A tryptophan, set in a loop between a histidine and an arginine, was the most distinctive residue of the site addressed on this target, a thioredoxin family protein from Bacteroidota. The binder was a 118-residue nanobody, numbered sequentially along its chain. All structures and outcomes described here were computed, and none was tested experimentally.

Target sequence: MKWIELKEAGQLEAINKASSEKAQIIFKHSTQCNISADAMDEMNKMDAEAWYLDLLAHRDISNLIAEQYQIRHQSPQVLVIKNNEVVYHESHWRIKAEVIKEASAS

Starting nanobody: QVKLEESGGGLVQAGGSLRLSCAASGSIDGIDYYGWFRQAPGKEREFVADIDTGDGRTYYADSVKGRFTIYRDNYKNTVYLQMNSLKPEDTAVYYCNAMDDEGDEEYWGQGTQVTVSS

Backbone model:
């Protein structure tokens, strides 16, 4: 897994644009939470690229994601974006690498 | 602060049923997730079932799907796990889990023993 920091609100526009050519993965993570650590271990099973959002540092960006895509915030949370739309999202211990890989394909 | 208290465990014969309860108290308004996990002696803790409090979606481990049902009673702030068609392999300590997504806080109960005899 290659993690790219999502630390500026302007990066959401770049993510949307890139999603027209390749599925984009956003992962919301809290460094103070065991559920987030377990979810990150699951994500690390993939050979893929994803946007890492530090929830403690960037709650403003987390709020923009929830508003922009109309997906209720959860922690941890993964979102898969294609063509400016969330085609898959999941949270907590339901986050599974194989499901994300399948949602990213096609 | 959130407190989770499990009850309803016990000894049951294979093929029998039990209902586990998880009573939640304290600052529970922020809880978005309740789950059940179990741990048998010498094994890793494993996921059993969960429920999302916002949309009511449930999810089950394959080993229990069709036999176990998770549900809530919002008036009692209680999450239940109905366990049917129990097998000796279901023997474990069962733990209730909750997550406050806005506060990034997770909570665990102390566990309740379920023993299924052959």
């Amino acid at each position: 897994m290659k993690w790219i920091e999502l630390k500026e609100a302007g990066q959401l526009e770049a993510i949307n644009k890139a999603s027209s050519e390749k599925a984009q993965i956003i992962f919301k993570h809290s460094t103070q939470c065991n559920i987030s650590a377990d979810a990150m271990d699951e994500m690390n099973k993939m050979d893929a690229e994803a946007w890492y959002l530090d929830l403690l540092a960037h709650r403003d960006i987390s709020n923009l994601i929830a508003e922009q895509y109309q997906i209720r915030h959860q922690s941890p949370q993964v979102l898969v974006i294609k063509n400016n739309e969330v085609v898959y999202h999941e949270s907590h211990w339901r986050i599974k690498a194989e499901v994300i890989k399948e949602a990213s394909a096609s | 602060q959130v407190k989770l208290e499990e009850s309803g465990g016990g000894l049951v014969q294979a093929g029998g049923s039990l209902r586990l309860s998880c009573a939640a108290s304290g600052s529970i308004d922020g809880i978005d997730y309740y789950g059940w996990f179990r741990q048998a002696p010498g094994k890793e803790r494993e996921f059993v079932a969960d429920i999302d409090t916002g949309d009511g979606r449930t999810y089950y481990a394959d080993s229990v799907k069709g036999r176990f049902t998770i549900y809530r009673d919002n008036y009692k702030n209680t999450v239940y796990l109905q366990m049917n068609s129990l097998k000796p392999e279901d023997t474990a300590v069962y733990y209730c889990n909750a997550m406050d997504d806005e506060g990034d806080e997770e909570y665990w109960g102390q566990g309740t023993q379920v023993t299924v005899s052959s």

Initially, the target's Trp93 lay against nanobody Tyr33 and Phe37. CDR2 formed salt bridges with target Arg72, Glu90 and Arg94, while CDR3 reached from target Cys33 to Ser75. Each candidate carried swaps in the nanobody and was compared with the reference, the best design up to that point.

The first candidate changed threonine 58 to glutamate in CDR2 and glutamate 106 to aspartate in CDR3. Thr58 had grazed target Arg94, and Glu106 had packed against target Asn34 and hydrogen-bonded to its backbone. The pair was level with the reference by the score and was not kept. Asp106 added contact with target Cys33 and another hydrogen bond to Asn34, while Glu58 formed no salt bridge.

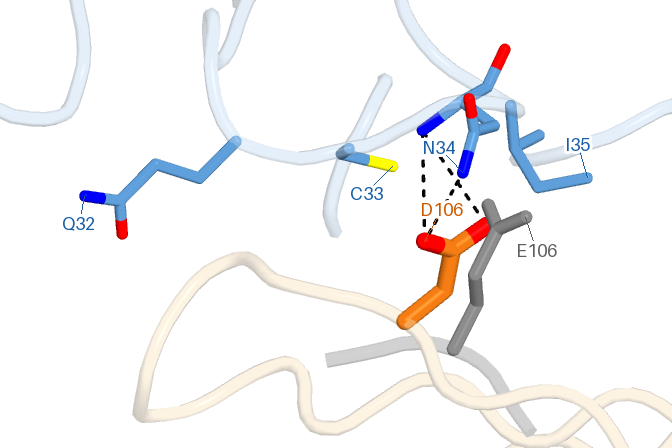
Glutamate 106 to aspartate beside target Cys33, Asn34 and Ile35, with the old side chain gray, the new one orange and target residues blue. In every panel, a dashed line is a polar contact in that particular model; the description keeps to bonds found in a majority of the models.

Glycine 103 to arginine altered a CDR3 residue with no steady target contact. Predicted binding was essentially unchanged, and the reference stood. Arg103 reached target Gln32 only through a backbone hydrogen bond, so its charge apparently contributed little.

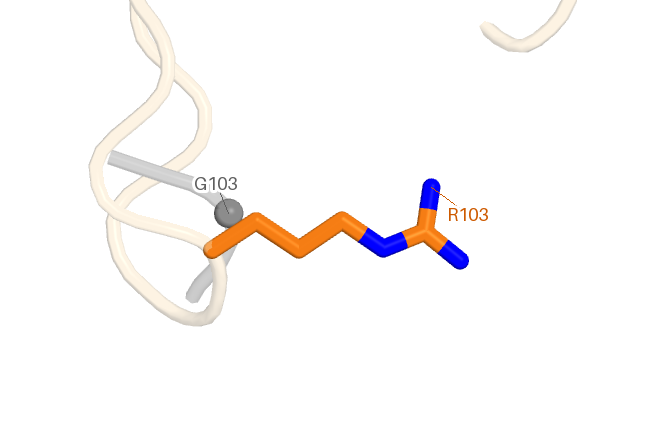
Glycine 103 to arginine, with no target residue near enough to draw.

In CDR2, aspartate 52 to valine was combined with aspartate 55 to glutamate. Asp52 had a salt bridge to target Arg72 and a hydrogen bond to Gln74, while Asp55 only brushed Arg72. The candidate matched the reference in silico and was set aside. Val52 lightly touched target His92 and Arg94, and Glu55 had no steady partner, suggesting that Asp52's polar contacts were dispensable.

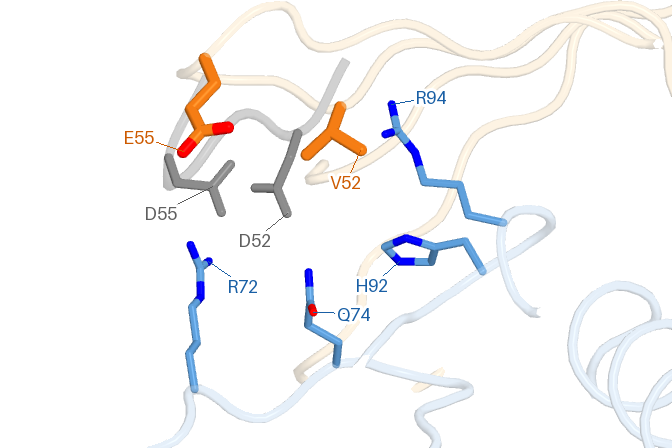
Aspartate 52 to valine and aspartate 55 to glutamate near target Arg72, Gln74, His92 and Arg94.

Aspartate 52 to valine was then paired with aspartate 50 to asparagine, at a CDR2 residue salt-bridged to target Arg94. This candidate was predicted to bind far worse, and the model could not place it reliably. Since Val52 had been tolerated, the lost charge at position 50 was the likelier cause, although removing both acids together may have mattered.

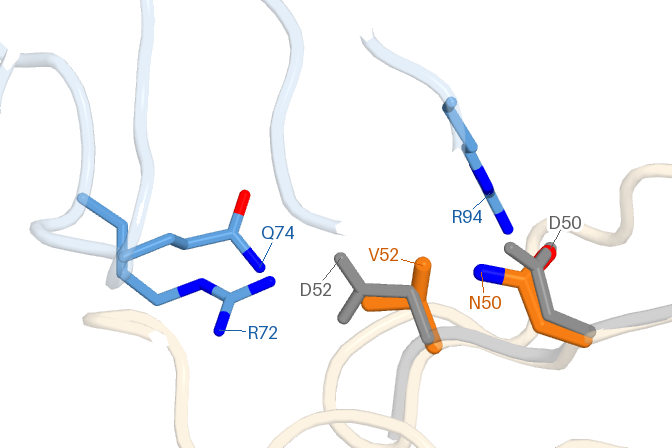
Aspartate 50 to asparagine and aspartate 52 to valine, overlaid on the earlier pose near target Arg72, Gln74 and Arg94.

Methionine 99 to asparagine and aspartate 101 to threonine followed in CDR3. Met99 had rested on target Cys33 and Ile35, and Asp101 had touched Gln74 and hydrogen-bonded to His92 and the Ser75 backbone. The score barely moved, and the reference remained. Asn99 took over both hydrogen bonds while Thr101 bonded through its backbone to target His73, a plausible case of compensation.

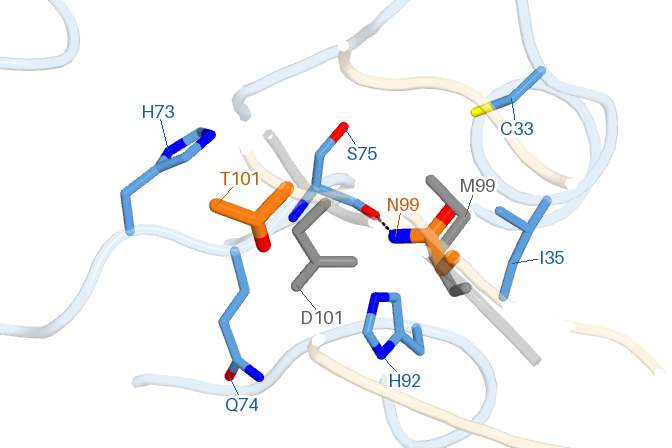
Methionine 99 to asparagine and aspartate 101 to threonine near target Ile35, His73, Ser75 and His92.

Glutamate 105 to tyrosine replaced a CDR3 residue lacking a steady partner. It outperformed the reference in silico and was carried forward. Tyr105 only skimmed target Gln32, but nanobody Asp104 gained hydrogen bonds to target Ser30 and His73. The benefit may have come from repositioning the loop or thinning its run of acidic residues.

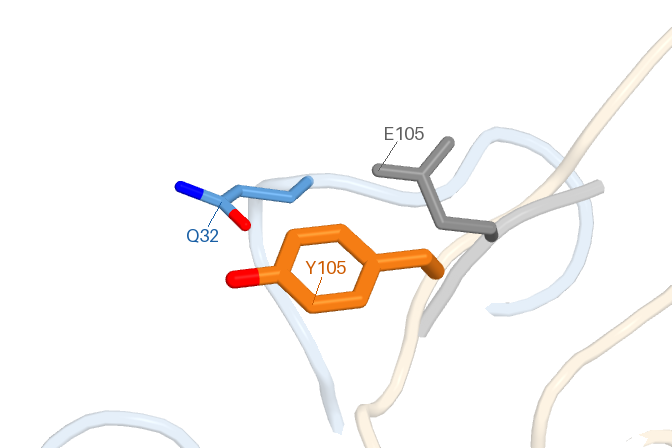
Glutamate 105 to tyrosine beside target Gln32.

Glycine 103 to arginine was retried on this reference, where the glycine grazed target Arg59. The candidate was inferior by the score. Arg103 again made a backbone bond to target Gln32, but nanobody Glu102 lost its own to Arg59. The loop may have become less accommodating with Tyr105 present.

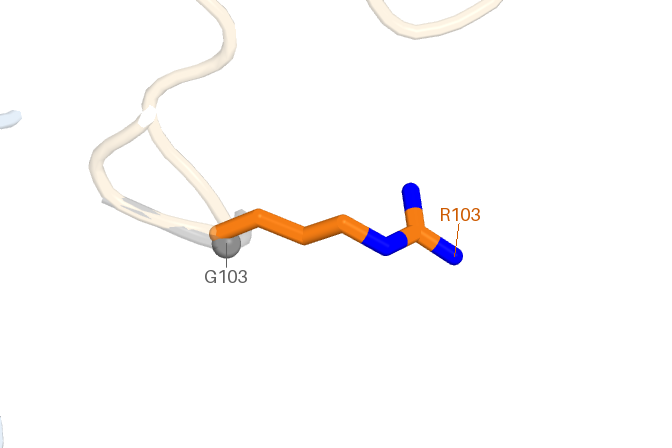
Glycine 103 to arginine in the Tyr105 background, with no target residue in drawing range.

Glycine 103 to serine placed a smaller side chain at the same spot near target Arg59. It underperformed in silico. Ser103 found no steady partner, and nanobody Asp104 lost its bonds to target Ser30 and His73, hinting that this loop now relied on glycine's backbone freedom.

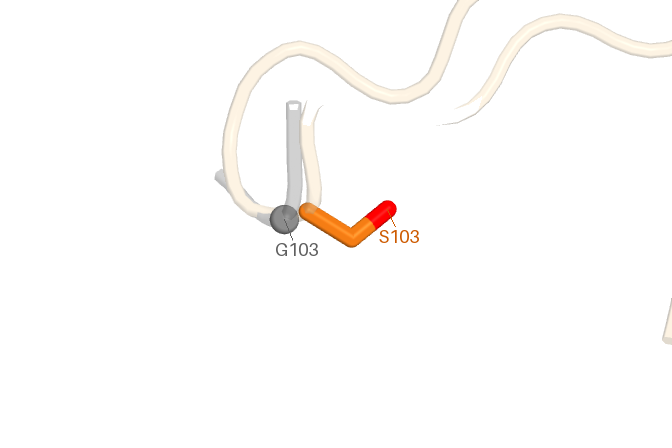
Glycine 103 to serine, with no target residue close enough to show.

The next candidate combined methionine 99 to isoleucine, aspartate 101 to tyrosine and glutamate 106 to aspartate. On the target, Met99 had touched Cys33 and Ser75, Asp101 had hydrogen-bonded to His73, Ser75 and His92, and Glu106 had lain along Cys33 to Ile35. Predicted to bind far better, it became the reference. Ile99 packed against target Cys33 and Ile35, Tyr101 lay on His73 and kept the backbone bond, and Asp106 added a hydrogen bond to Asn34. Nanobody Phe37 and Asn97 also met Ile35. Better nonpolar packing probably helped, but no single swap could be credited.

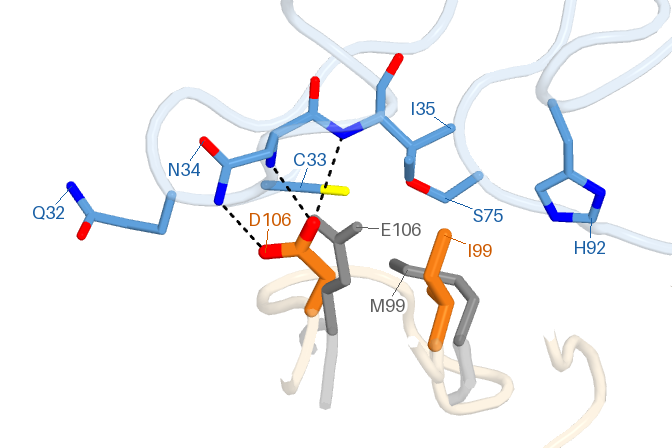
Methionine 99 to isoleucine and glutamate 106 to aspartate near target Cys33, Asn34 and Ile35.

Isoleucine 28 to valine in CDR1 accompanied glycine 54 to isoleucine in CDR2. Ile28 had no steady contact, and Gly54 had just reached target Arg72. The pair was superior by the score, and both swaps were retained. Val28 remained without a partner, whereas Ile54 packed on Arg72, whose aliphatic stem can suit a nonpolar neighbor. That contact was the likelier, though unisolated, source of the gain.

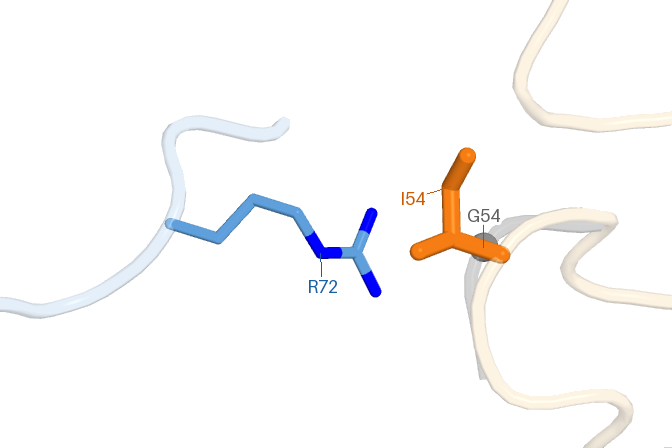
Glycine 54 to isoleucine beside target Arg72.

Tyrosine 33 to aspartate in CDR1 came with glycine 103 to arginine. Tyr33 had packed against target His92, and Gly103 now had a backbone bond to target Ser75. The candidate was predicted to bind worse. Asp33 gained a hydrogen bond to His92 and a salt bridge to Arg94, but Arg103 lost the Ser75 bond and merely brushed Leu56. Either swap could have been responsible.

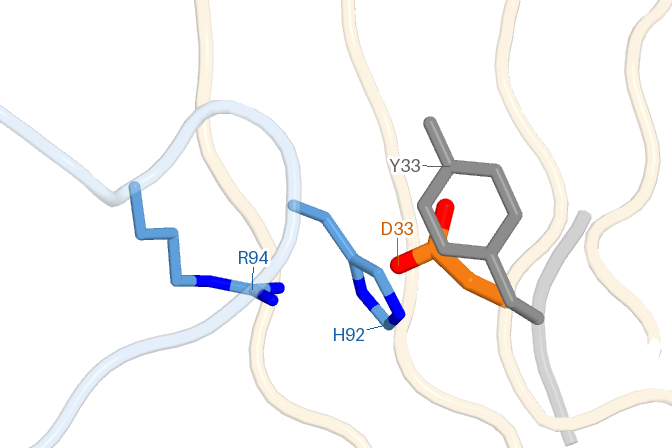
Tyrosine 33 to aspartate near target His92 and Arg94.

Tyrosine 33 to aspartate, at the His92 contact, was next joined by aspartate 29 to serine, at a CDR1 residue with no steady partner. The result was far inferior by the score. Asp33 made the same polar contacts, Ser29 made none, and nanobody Tyr101 lost its backbone bond to target His73. A salt bridge seemed a poor substitute for the aromatic ring, though Ser29 may have affected the loop.

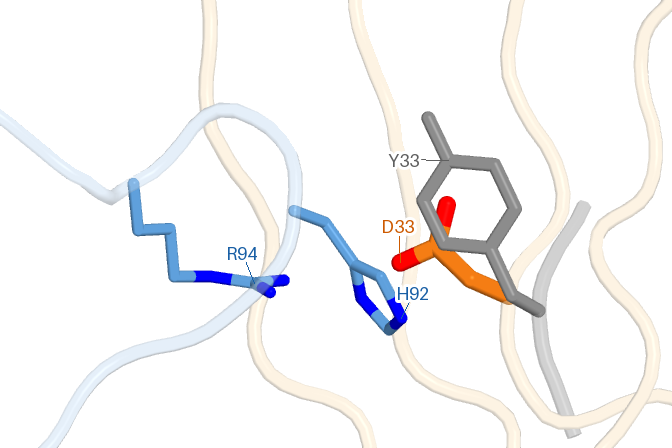
Tyrosine 33 to aspartate, from the Ser29 candidate, beside target His92 and Arg94.

Tyrosine 33 to alanine and aspartate 50 to glutamate changed the residues facing target His92 and Arg94, respectively. This candidate underperformed by a wide margin in silico. Ala33 still touched His92, and Glu50 kept the salt bridge while bonding to His92 and the Trp93 backbone. However, nanobody Phe37 left target Ile35 and nanobody Arg57 lost its backbone bond to Arg94, so the smaller side chain or the longer acid may have shifted the fit.

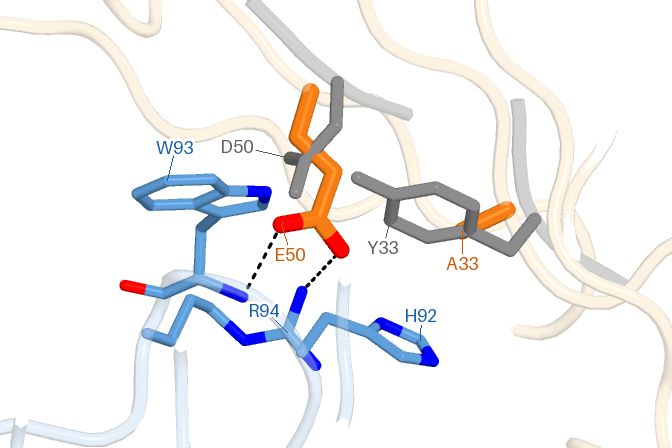
Tyrosine 33 to alanine and aspartate 50 to glutamate near target His92, Trp93 and Arg94.

Threonine 58 to glutamate, at the light contact with target Arg94, was combined with glycine 103 to arginine, at the backbone bond to target Ser75. Predicted binding was worse. Glu58 still only grazed Arg94, while the Ser75 bond disappeared along with nanobody Glu102's bond to target His73, pointing tentatively to the glycine swap.

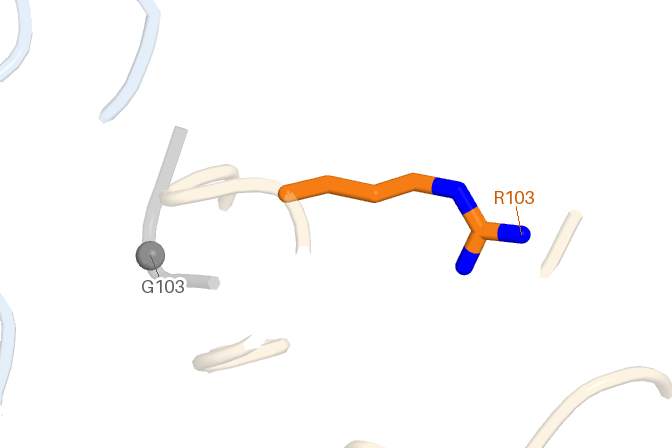
Glycine 103 to arginine, with the old binder overlaid on the new pose and no target residue near enough to draw.

Aspartate 32 to glycine in CDR1 was tried with tyrosine 33 to aspartate and glycine 103 to arginine. On the target, Asp32 had skimmed Arg72 and His73, Tyr33 had met His92, and Gly103 had bonded to Ser75. The candidate fell far below the reference by the score. Gly32 had no steady contact, Asp33 again paired with target Arg94, and Arg103 brushed Leu56 and Arg59. Gly32 may have added to the cost by loosening CDR1.

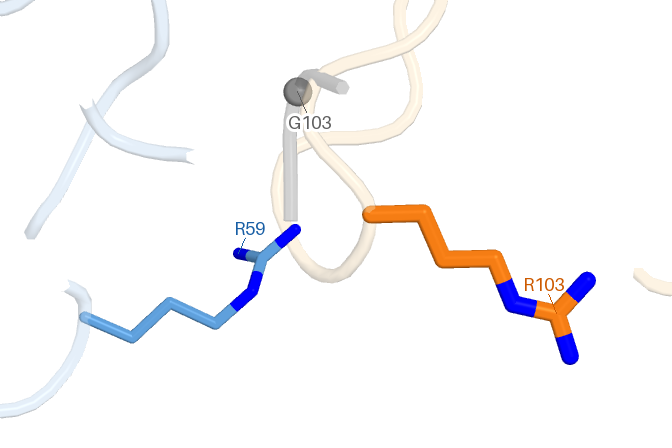
Glycine 103 to arginine near target Arg59, with the old binder overlaid on the new pose.

Another candidate changed isoleucine 54 to lysine, tyrosine 101 to leucine and aspartate 104 to isoleucine. Ile54 had packed on target Arg72 and Tyr101 on His73, while Asp104 had contacted Ser30 and Leu56 and formed a salt bridge with Arg59. It was predicted to bind far worse. Lys54 put a like charge against Arg72, which lost its salt bridge to nanobody Asp55. Leu101 hardly reached His73, and Ile104 traded the Arg59 salt bridge for contact with target Leu55. Any of these could have contributed.

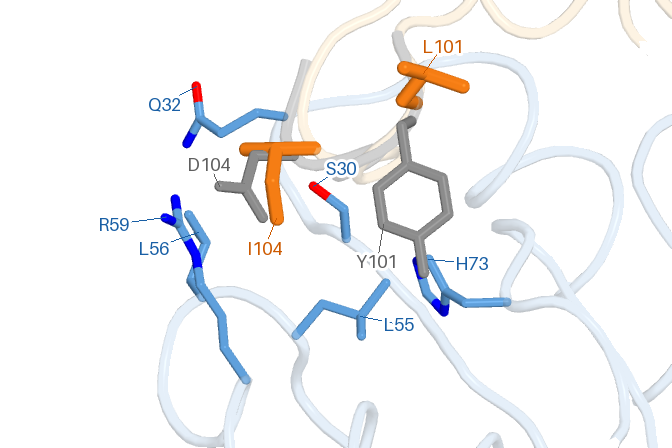
Tyrosine 101 to leucine and aspartate 104 to isoleucine near target Leu55, Leu56, Arg59 and His73.

The best design overall carried Val28, Ile54, Ile99, Tyr101, Tyr105 and Asp106. It far outperformed the starting nanobody in silico, with a confidently modelled interface.

Final nanobody: QVKLEESGGGLVQAGGSLRLSCAASGSVDGIDYYGWFRQAPGKEREFVADIDTIDGRTYYADSVKGRFTIYRDNYKNTVYLQMNSLKPEDTAVYYCNAIDYEGDYDYWGQGTQVTVSS

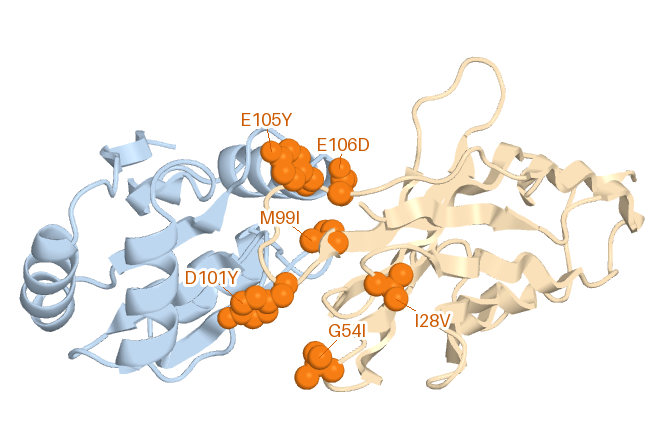
The final complex, with the target pale blue, the nanobody pale orange and side chains differing from the start as orange spheres.

The predictions favored a binder that met this target's arginines with acids and covered its nonpolar surfaces. Nanobody Asp50 paired with target Arg94, Asp104 with Arg59, and Asp52 and Asp55 with Arg72, although Asp52 had seemed replaceable early on. Aromatic residues suited the target's rings, with nanobody Tyr33 on His92, Phe37, Phe47 and Tyr59 on Trp93, and Tyr101 on His73. Isoleucines at 54 and 99 fitted against target Arg72 and Ile35, a short acid at 106 bonded to Asn34, and tyrosine was preferred to glutamate at 105. The predictions argued, mostly through combined swaps, against shrinking Tyr33, neutralizing Asp50 or Asp104, and placing lysine beside target Arg72. Once Tyr105 was present, they consistently favored keeping glycine at 103.